# Antibody Fv variants against an Aeromonas lecithin retinol acyltransferase family protein

The target was a lecithin retinol acyltransferase family protein from Aeromonas.

Target sequence: MPLLQPGDHLVSPRTGYQHHGLYLGDHQVIHYQGFSAGELSGQITITSLAEFCQEHDYHIQHHETRAYNREDSMDRAYSRLGETHYSTLFNNCEHFVLWCIVSPPM

Starting Fv, with VH and VL each numbered sequentially: VH: EVQLVQSGAEVKKPGESLKISCKGSGYNFTRGYIGWVRQMPGKGLEWMGDIIPANGRTTYSEKFKVQVTISADKSISTAYLQWSSLKASDTAMYYCARMPSYYVLSLKSEDHYWGQGTLVTVSS VL: DIVMTQTPLSLSVTPGQPASISCRSSQSLLNSYGYNMLHWYLQKPGQSPQLLIYKNSNLASGVPDRFSGSGSGTDFTLKISRVEAEDVGVYYCSQSVQKPRTFGQGTKVEIK

Computed backbone of the complex, before any changes:
């Protein structure tokens, strides 16, 4: 049974890059969101799975080795909820999710 | 079942300090946030501020940010509202609540709970 | 801060009749995804507030469908299609689109 599980690493394609998020369960995804309406900053926010996908597909990126289990990864994600940056780089979203799963604490 | 249980009523004098508490149970306290709301006698609701217990990040209403301190101890699933020096105008009911976040674009029923309130009476 | 203005501040309603409460904001409550971050709460006498409607049009769990929300941007309306005795209390609108969140001043609903 291919089920989305809390703590899954989600990847959704975009034109010219991949968007990354961490699944929280209950159709919610925490991710670093870049510009909207021309703003220079993005922030770590929680959206619906549908809003994360923006009518694109998604897939689950498997991690053979995790430094943090699923629950710990989600706790790490919540610890950065609301963080912003003055510039948005597309790899910021991947970097955030990898930090939750495999990077040591900041 | 999710509950937010607040500390009991307080009767204080102007100039005294006070720290009231809000204990969460039935959910992962580090997942989400706790907001504090004041209701002066016969008045409406005023948002004071909130905290993300996972990282200690706070947001304050400008009116309250120099008057109170919001903190949390996630090891005992408890959030706090603290005054260093109470004034008679601090007499009010104080609620803690899980409320919609600025950053969450969906709200589920389990994310919305209010404490029973803590009545604080400050009289000279 | 975003100012939330409710009208009327007090409303007496005959049981079974409709009621309508207006909430106007000093700035748009649409977020960058097109959601109206406007919520309605009811505080019944002697009780803590409870969520009725979130993001303008979504009923909270356990809230009967005689409650509905409409509007967009800066003008919102809560409607009760048939007021019942248990609907008495003070209704508040609130926004979460911009820090700090703010509440309207409240609308007291009474049975006449």
């Amino acid at each position: 049974m291919p089920l989305l599980q809390p703590g899954d690493h989600l990847v959704s394609p975009r034109t010219g890059y991949q968007h990354h998020g961490l699944y929280l369960g209950d159709h919610q995804v925490i991710h670093y969101q870049g510009f909207s309406a021309g703003e220079l900053s993005g922030q770590i926010t929680i959206t619906s799975l549908a809003e994360f996908c923006q009518e694109h597909d998604y897939h689950i990126q498997h991690h053979e080795t995790r430094a943090y289990n699923r629950e710990d990864s989600m706790d790490r994600a919540y610890s950065r909820l609301g963080e912003t940056h003055y510039s948005t780089l597309f790899n910021n979203c991947e970097h955030f999710v990898l930090w939750c799963i495999v990077s040591p604490p900041m | 079942e999710v509950q937010l249980v607040q500390s009991g009523a307080e009767v204080k004098k102007p100039g005294e300090s006070l720290k009231i508490s809000c204990k969460g149970s039935g959910y992962n306290f580090t997942r989400g946030y706790i907001g504090w709301v004041r209701q002066m006698p016969g008045k409406g609701l005023e948002w004071m501020g909130d905290i993300i217990p996972a990282n200690g990040r706070t947001t304050y209403s400008e009116k309250f940010k120099v008057q109170v301190t919001i903190s949390a101890d996630k090891s005992i699933s408890t959030a706090y509202l603290q005054w260093s020096s109470l004034k008679a105008s601090d007499t009010a009911m104080y609620y803690c609540a899980r409320m919609p976040s600025y950053y969450v674009l969906s709200l589920k029923s389990e994310d919305h709970y209010w404490g029973q309130g803590t009545l604080v009476t400050v009289s000279s | 801060d975003i100012v939330m203005t409710q009208t009327p501040l007090s409303l007496s309603v005959t049981p079974g009749q409709p009621a309508s409460i207006s909430c106007r904001s000093s700035q748009s409550l649409l977020n960058s995804y097109g959601y109206n971050m406007l919520h309605w709460y009811l505080q019944k006498p002697g009780q803590s507030p409870q969520l009725l409607i979130y993001k303008n049009s979504n009923l909270a769990s356990g809230v009967p469908d005689r409650f509905s929300g409409s509007g967009s941007g800066t003008d919102f309306t809560l409607k009760i299609s048939r007021v019942e005795a248990e609907d008495v209390g003070v209704y508040y609108c609130s926004q979460s689109v911009q820090k700090p969140r703010t509440f309207g001043q409240g609308t007291k609903v009474e049975i006449k």

All structures and changes in binding came from computation, not from experiment.

## 1. VH Arg31Ser

VH Arg31Ser, in CDR-H1, ranked worse than the starting design, which remained the incumbent. The swap replaced a long cationic side chain with a small hydroxyl group, but neither design could be placed reliably on the target, so contacts offered no explanation.

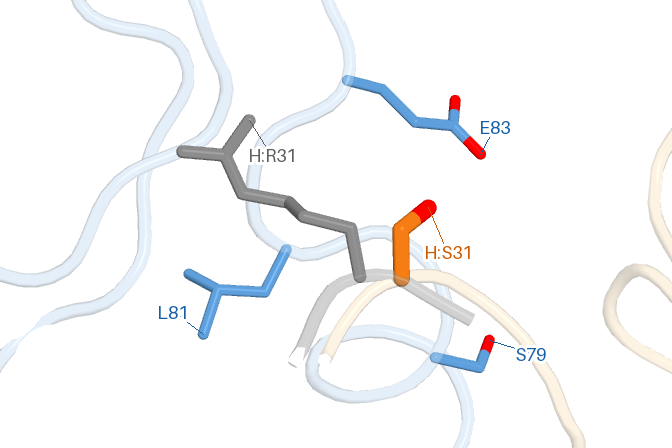
VH Arg31Ser near target Ser79, Leu81 and Glu83, with the old binder overlaid on the new pose (old side chain gray, new orange, target residues blue). The close-ups each come from a single predicted structure, whose polar contacts are dashed; the discussion ignores those that don't recur across predictions.

## 2. VH Arg31Gly

VH Arg31Gly gave a poorer predicted binder and was dropped. Glycine removed the side chain and allowed more backbone freedom, but the binding mode remained uncertain.

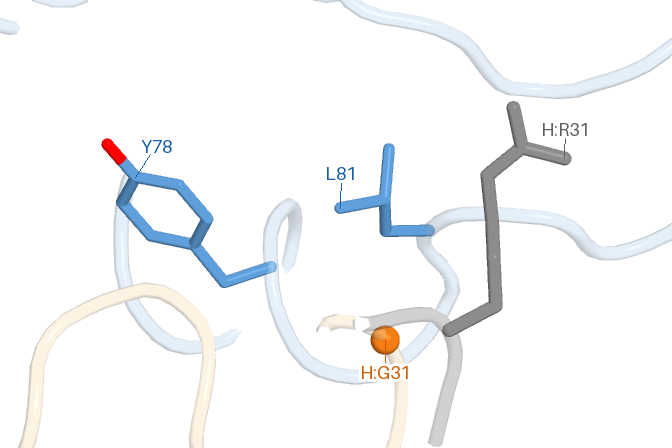
VH Arg31Gly near target Tyr78 and Leu81, with the old binder overlaid on the new pose.

## 3. VH Ile52Glu

With VH Ile52Glu, predicted affinity fell, and the incumbent stood. An acid replaced a hydrophobic CDR-H2 residue, with no dependable structure to show the consequences.

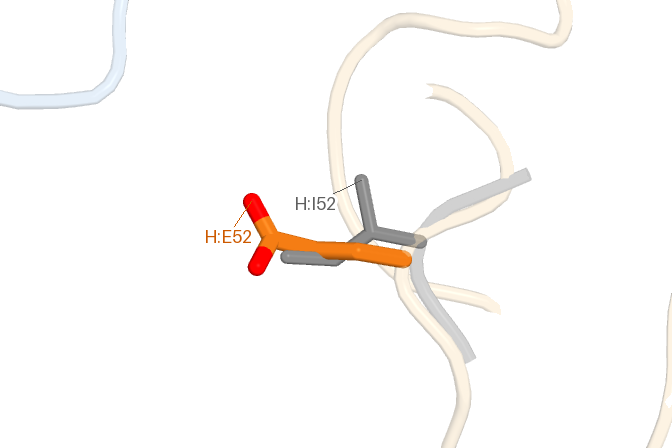
VH Ile52Glu, with the old binder overlaid on the new pose and no target residue close enough to draw.

## 4. VH Arg31Gln

VH Arg31Gln was computed to be unfavorable and was discarded. Glutamine offered hydrogen bonding without arginine's charge, but its partners, if any, could not be assigned.

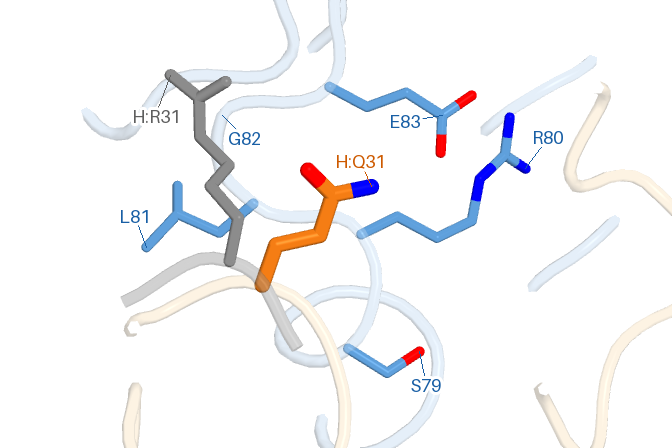
VH Arg31Gln near target Ser79 through Glu83, with the old binder overlaid on the new pose.

## 5. VL Lys99Asn

VL Lys99Asn, in CDR-L3, ranked better and became the incumbent. The complex could now be modelled with confidence, yet VL Asn99 made no consistent contact with the target. The benefit of replacing this cationic residue was therefore presumably indirect.

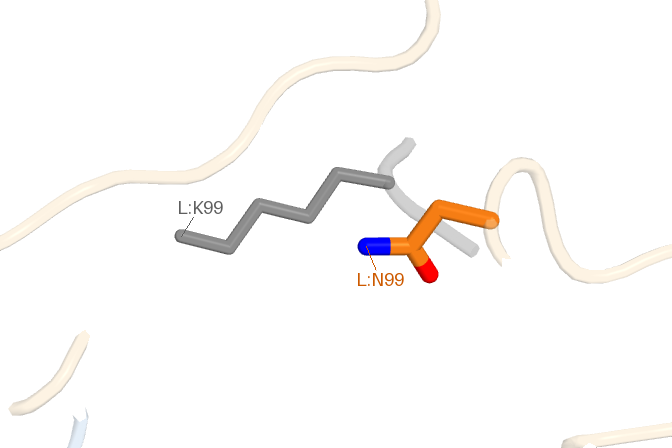
VL Lys99Asn, with no target residue close enough to draw.

## 6. VH Arg31Ala/Tyr102Gln

VH Arg31Ala/Tyr102Gln made the Fv far less likely to bind, by the model, and was rejected. In the incumbent, VH Arg31 formed salt bridges with Glu71 and Asp75 on a target helix, hydrogen-bonded to the Glu71 backbone, and lay against Met74 and Tyr78. VH Tyr102, in CDR-H3, rested on target Gln43.

The variant had no well-defined pose. Alanine could supply neither arginine's charge nor its reach, and glutamine lacked the aromatic ring, so either swap could have contributed.

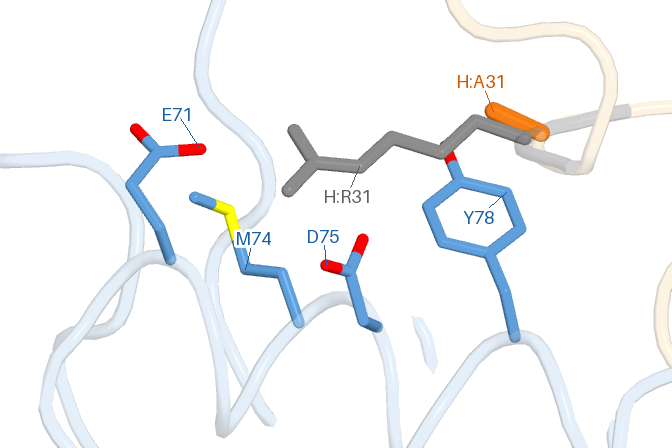
VH Arg31Ala overlaid on the earlier pose, beside target Glu71, Met74, Asp75 and Tyr78.

## 7. VH Ser106Thr

VH Ser106Thr left predicted affinity essentially unchanged and was not kept. In CDR-H3, the serine had made a backbone hydrogen bond to target Gln28 and touched the strand residues Thr47 and Ser48. Threonine also bonded to Gln28 and, with its extra methyl group, extended the packing to Gln28 and Ile46.

Elsewhere, gains included a salt bridge from VH Arg57 to target Glu83, while losses included the hydrogen bond from VH Asn55 to the target Leu81 backbone. These shifts may have cancelled out.

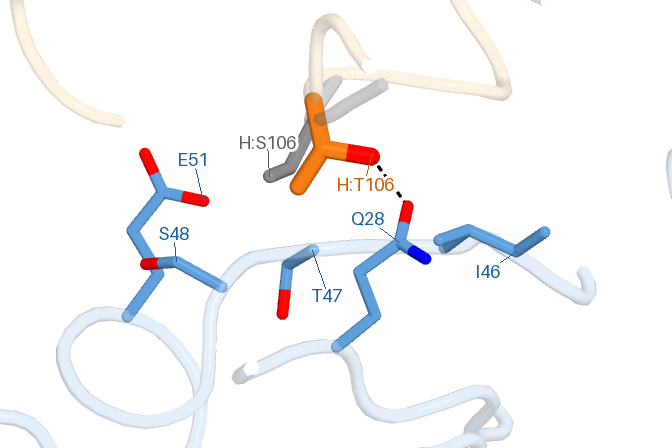
VH Ser106Thr among target Gln28, Ile46, Thr47, Ser48 and Glu51.

## 8. VH Ser106Glu/VL Tyr35Ser

VH Ser106Glu/VL Tyr35Ser produced a better predicted binder, and both swaps were carried forward. VH residue 106 stayed against target Thr47 and Ser48 but exchanged its hydrogen bond to Gln28 for a main-chain pairing with Ile46. In CDR-L1, VL Ser35 hydrogen-bonded to target Glu51, against which the tyrosine had only packed. VH Tyr103 also gained contact with target Gln43.

The new hydrogen bonds may have outweighed the repulsion expected between VH Glu106 and nearby target Glu51. Neither swap was tested alone, so their contributions remained unresolved.

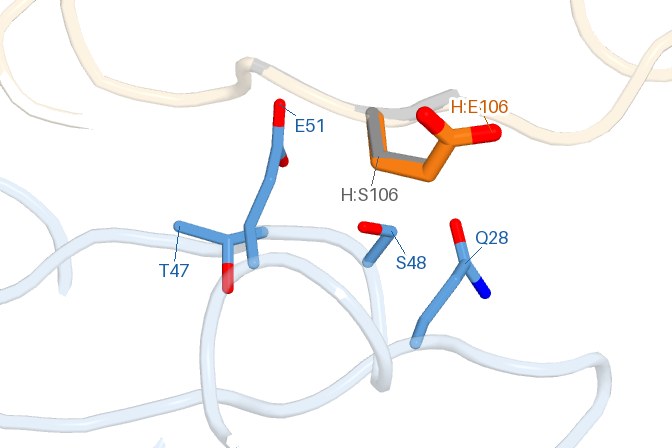
VH Ser106Glu among target Gln28, Thr47, Ser48 and Glu51.

## 9. VH Arg31Tyr

Predicted affinity fell sharply with VH Arg31Tyr, and the incumbent was retained. The variant could not be positioned reliably. Tyrosine offered bulk but could not form arginine's salt bridges with target Glu71 and Asp75, suggesting that size alone was insufficient at this acidic helix.

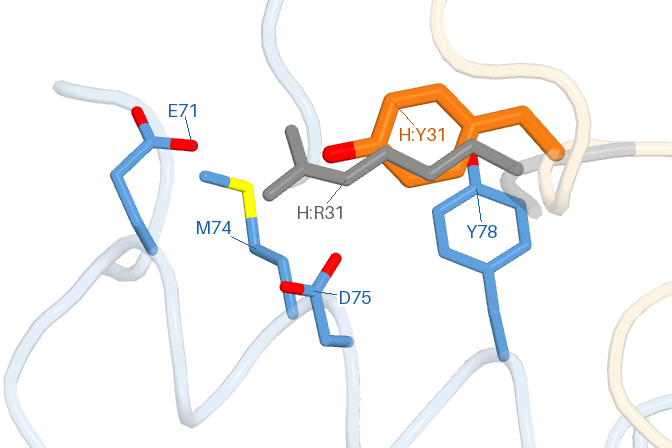
VH Arg31Tyr overlaid on the earlier pose, beside target Glu71, Met74, Asp75 and Tyr78.

## 10. VH Ala54Gln

VH Ala54Gln, in CDR-H2, ranked worse and was set aside. Glutamine preserved alanine's contact with target Tyr78, reached Ser79 and hydrogen-bonded to the Asp75 backbone. These added contacts did not explain the result, although confining a longer, flexible side chain may have carried a cost.

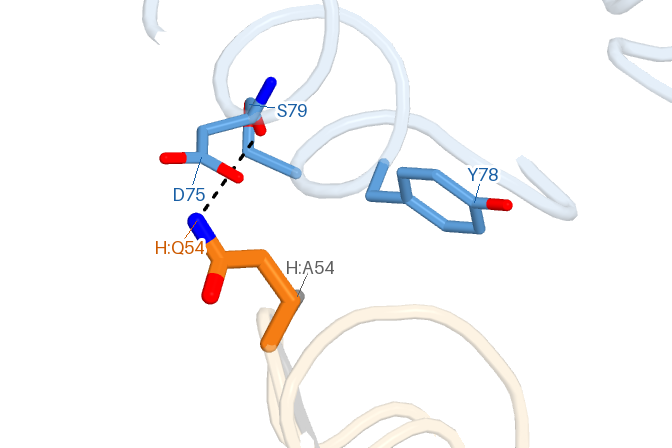
VH Ala54Gln beside target Asp75, Tyr78 and Ser79.

## 11. VH Arg31Ile/VL Ser35Arg

VH Arg31Ile/VL Ser35Arg was computed to be strongly unfavorable, and neither swap was kept. No trustworthy pose emerged. Isoleucine removed the charge that had paired with target Glu71 and Asp75, while a bulky arginine replaced the serine bonded to target Glu51. Given round 9, losing VH Arg31 may have been enough, leaving the effect of VL Arg35 unknown.

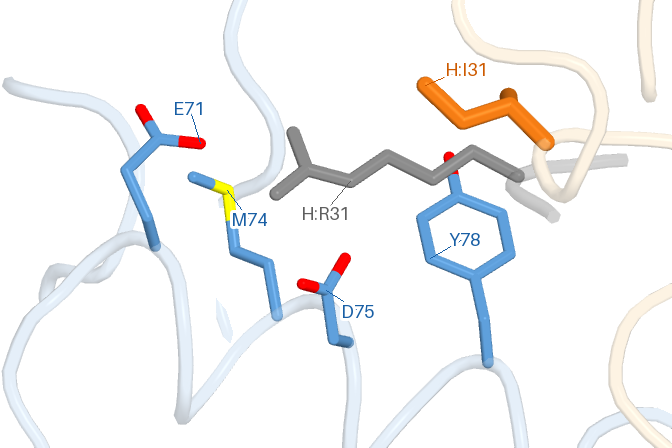
VH Arg31Ile overlaid on the earlier pose, beside target Glu71, Met74, Asp75 and Tyr78.

## 12. VL Arg101Gln

With VL Arg101Gln, predicted affinity rose, and the variant became the incumbent. Neither residue at this CDR-L3 position engaged the target persistently. However, VH Leu105 gained contact with target Thr45, and VH Glu106 with target Gln28. The smaller, neutral side chain may have let CDR-H3 settle more closely against the target's strands.

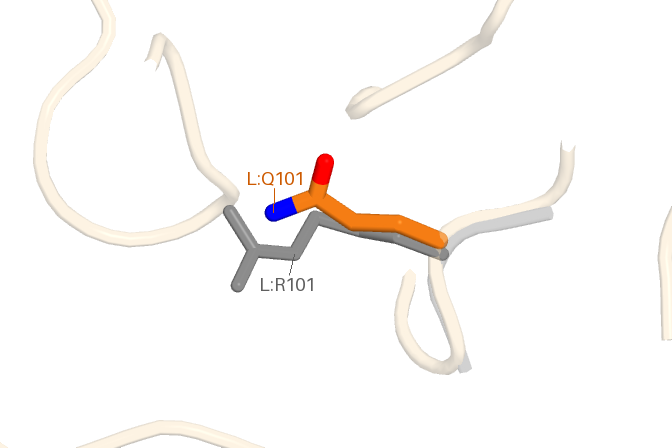
VL Arg101Gln, with no target residue near enough to show.

## 13. VH Val104Asp/VL Ser35Asn

VH Val104Asp/VL Ser35Asn yielded a much poorer predicted binder and was rejected. Both positions kept their partners: VH residue 104 still touched target Ile46, and VL residue 35 still hydrogen-bonded to target Glu51. However, VH Glu106 lost its main-chain bond with target Ile46, and VL Tyr33 lost contact with target His31. New packing of VH Ala54 on target Ser79 and VH Tyr103 on target Leu81 did not compensate.

Placing a carboxylate against hydrophobic Ile46 was a plausible cause, but the VL swap could not be excluded.

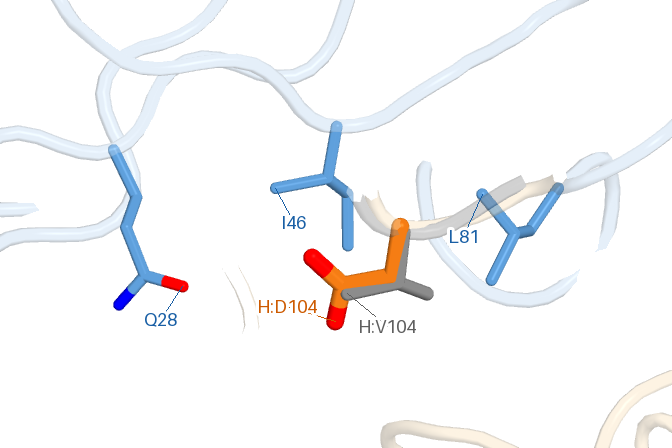
VH Val104Asp near target Gln28, Ile46 and Leu81.

## 14. VH Arg31Ser

VH Arg31Ser, repeated on the current incumbent, ranked far worse and was discarded. The binding mode again became uncertain. Short and uncharged, serine presumably could replace neither arginine's salt bridges to target Glu71 and Asp75 nor its packing against Met74 and Tyr78.

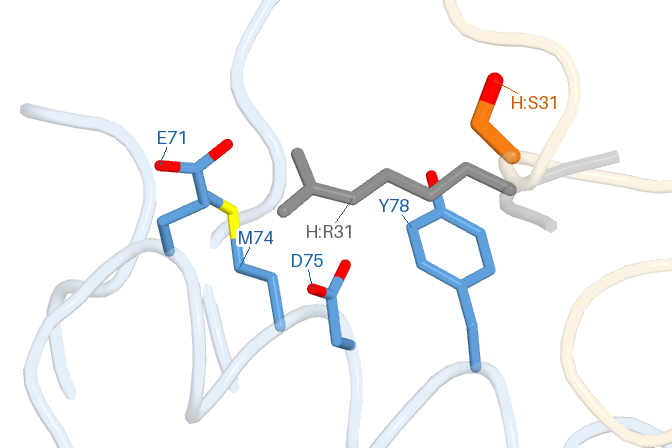
VH Arg31Ser beside target Glu71, Met74, Asp75 and Tyr78.

## Final design and target preferences

The best design came from round 12 and ranked far better than the start. It carried VH Ser106Glu and VL Tyr35Ser/Lys99Asn/Arg101Gln, and its interface was predicted with confidence.

Final sequence: VH: EVQLVQSGAEVKKPGESLKISCKGSGYNFTRGYIGWVRQMPGKGLEWMGDIIPANGRTTYSEKFKVQVTISADKSISTAYLQWSSLKASDTAMYYCARMPSYYVLELKSEDHYWGQGTLVTVSS VL: DIVMTQTPLSLSVTPGQPASISCRSSQSLLNSYGSNMLHWYLQKPGQSPQLLIYKNSNLASGVPDRFSGSGSGTDFTLKISRVEAEDVGVYYCSQSVQNPQTFGQGTKVEIK

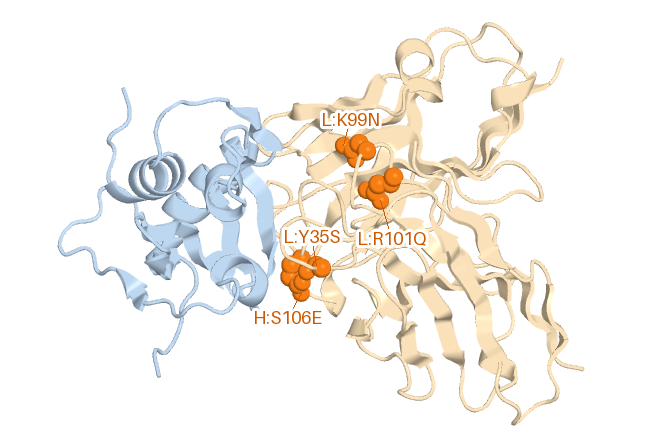
The final complex, with the target pale blue, the binder pale orange and side chains that differ from the start as orange spheres.

The predictions most clearly favored arginine at VH 31, where a long cationic side chain could bridge target Glu71 and Asp75 while lying against Met74 and Tyr78. Every variant that replaced it ranked worse. Nearby, they preferred small alanine to glutamine at VH 54, and hydrophobic isoleucine to glutamate at VH 52, which contacted target Leu81 in the final model.

Along the target's strands, the favored design paired the backbones of VH Tyr103, Leu105 and Glu106 with that of target Ile46, and set nonpolar VH Val104 against the same residue. Target Glu51 took a hydrogen bond from small, polar VL Ser35 and a salt bridge from VL Lys55. Aromatic VL Tyr33 provided broad packing, and VH Lys108 paired with target Asp26, although neither this tyrosine nor the two lysines were varied.

Positive charge was not favored everywhere: neutral amides ranked better at VL 99 and 101, which had no steady target partner. The predictions argued against removing VH Arg31, against assuming that more contacts mean a better design and, more tentatively, against placing acidic side chains at the hydrophobic positions VH 52 and 104.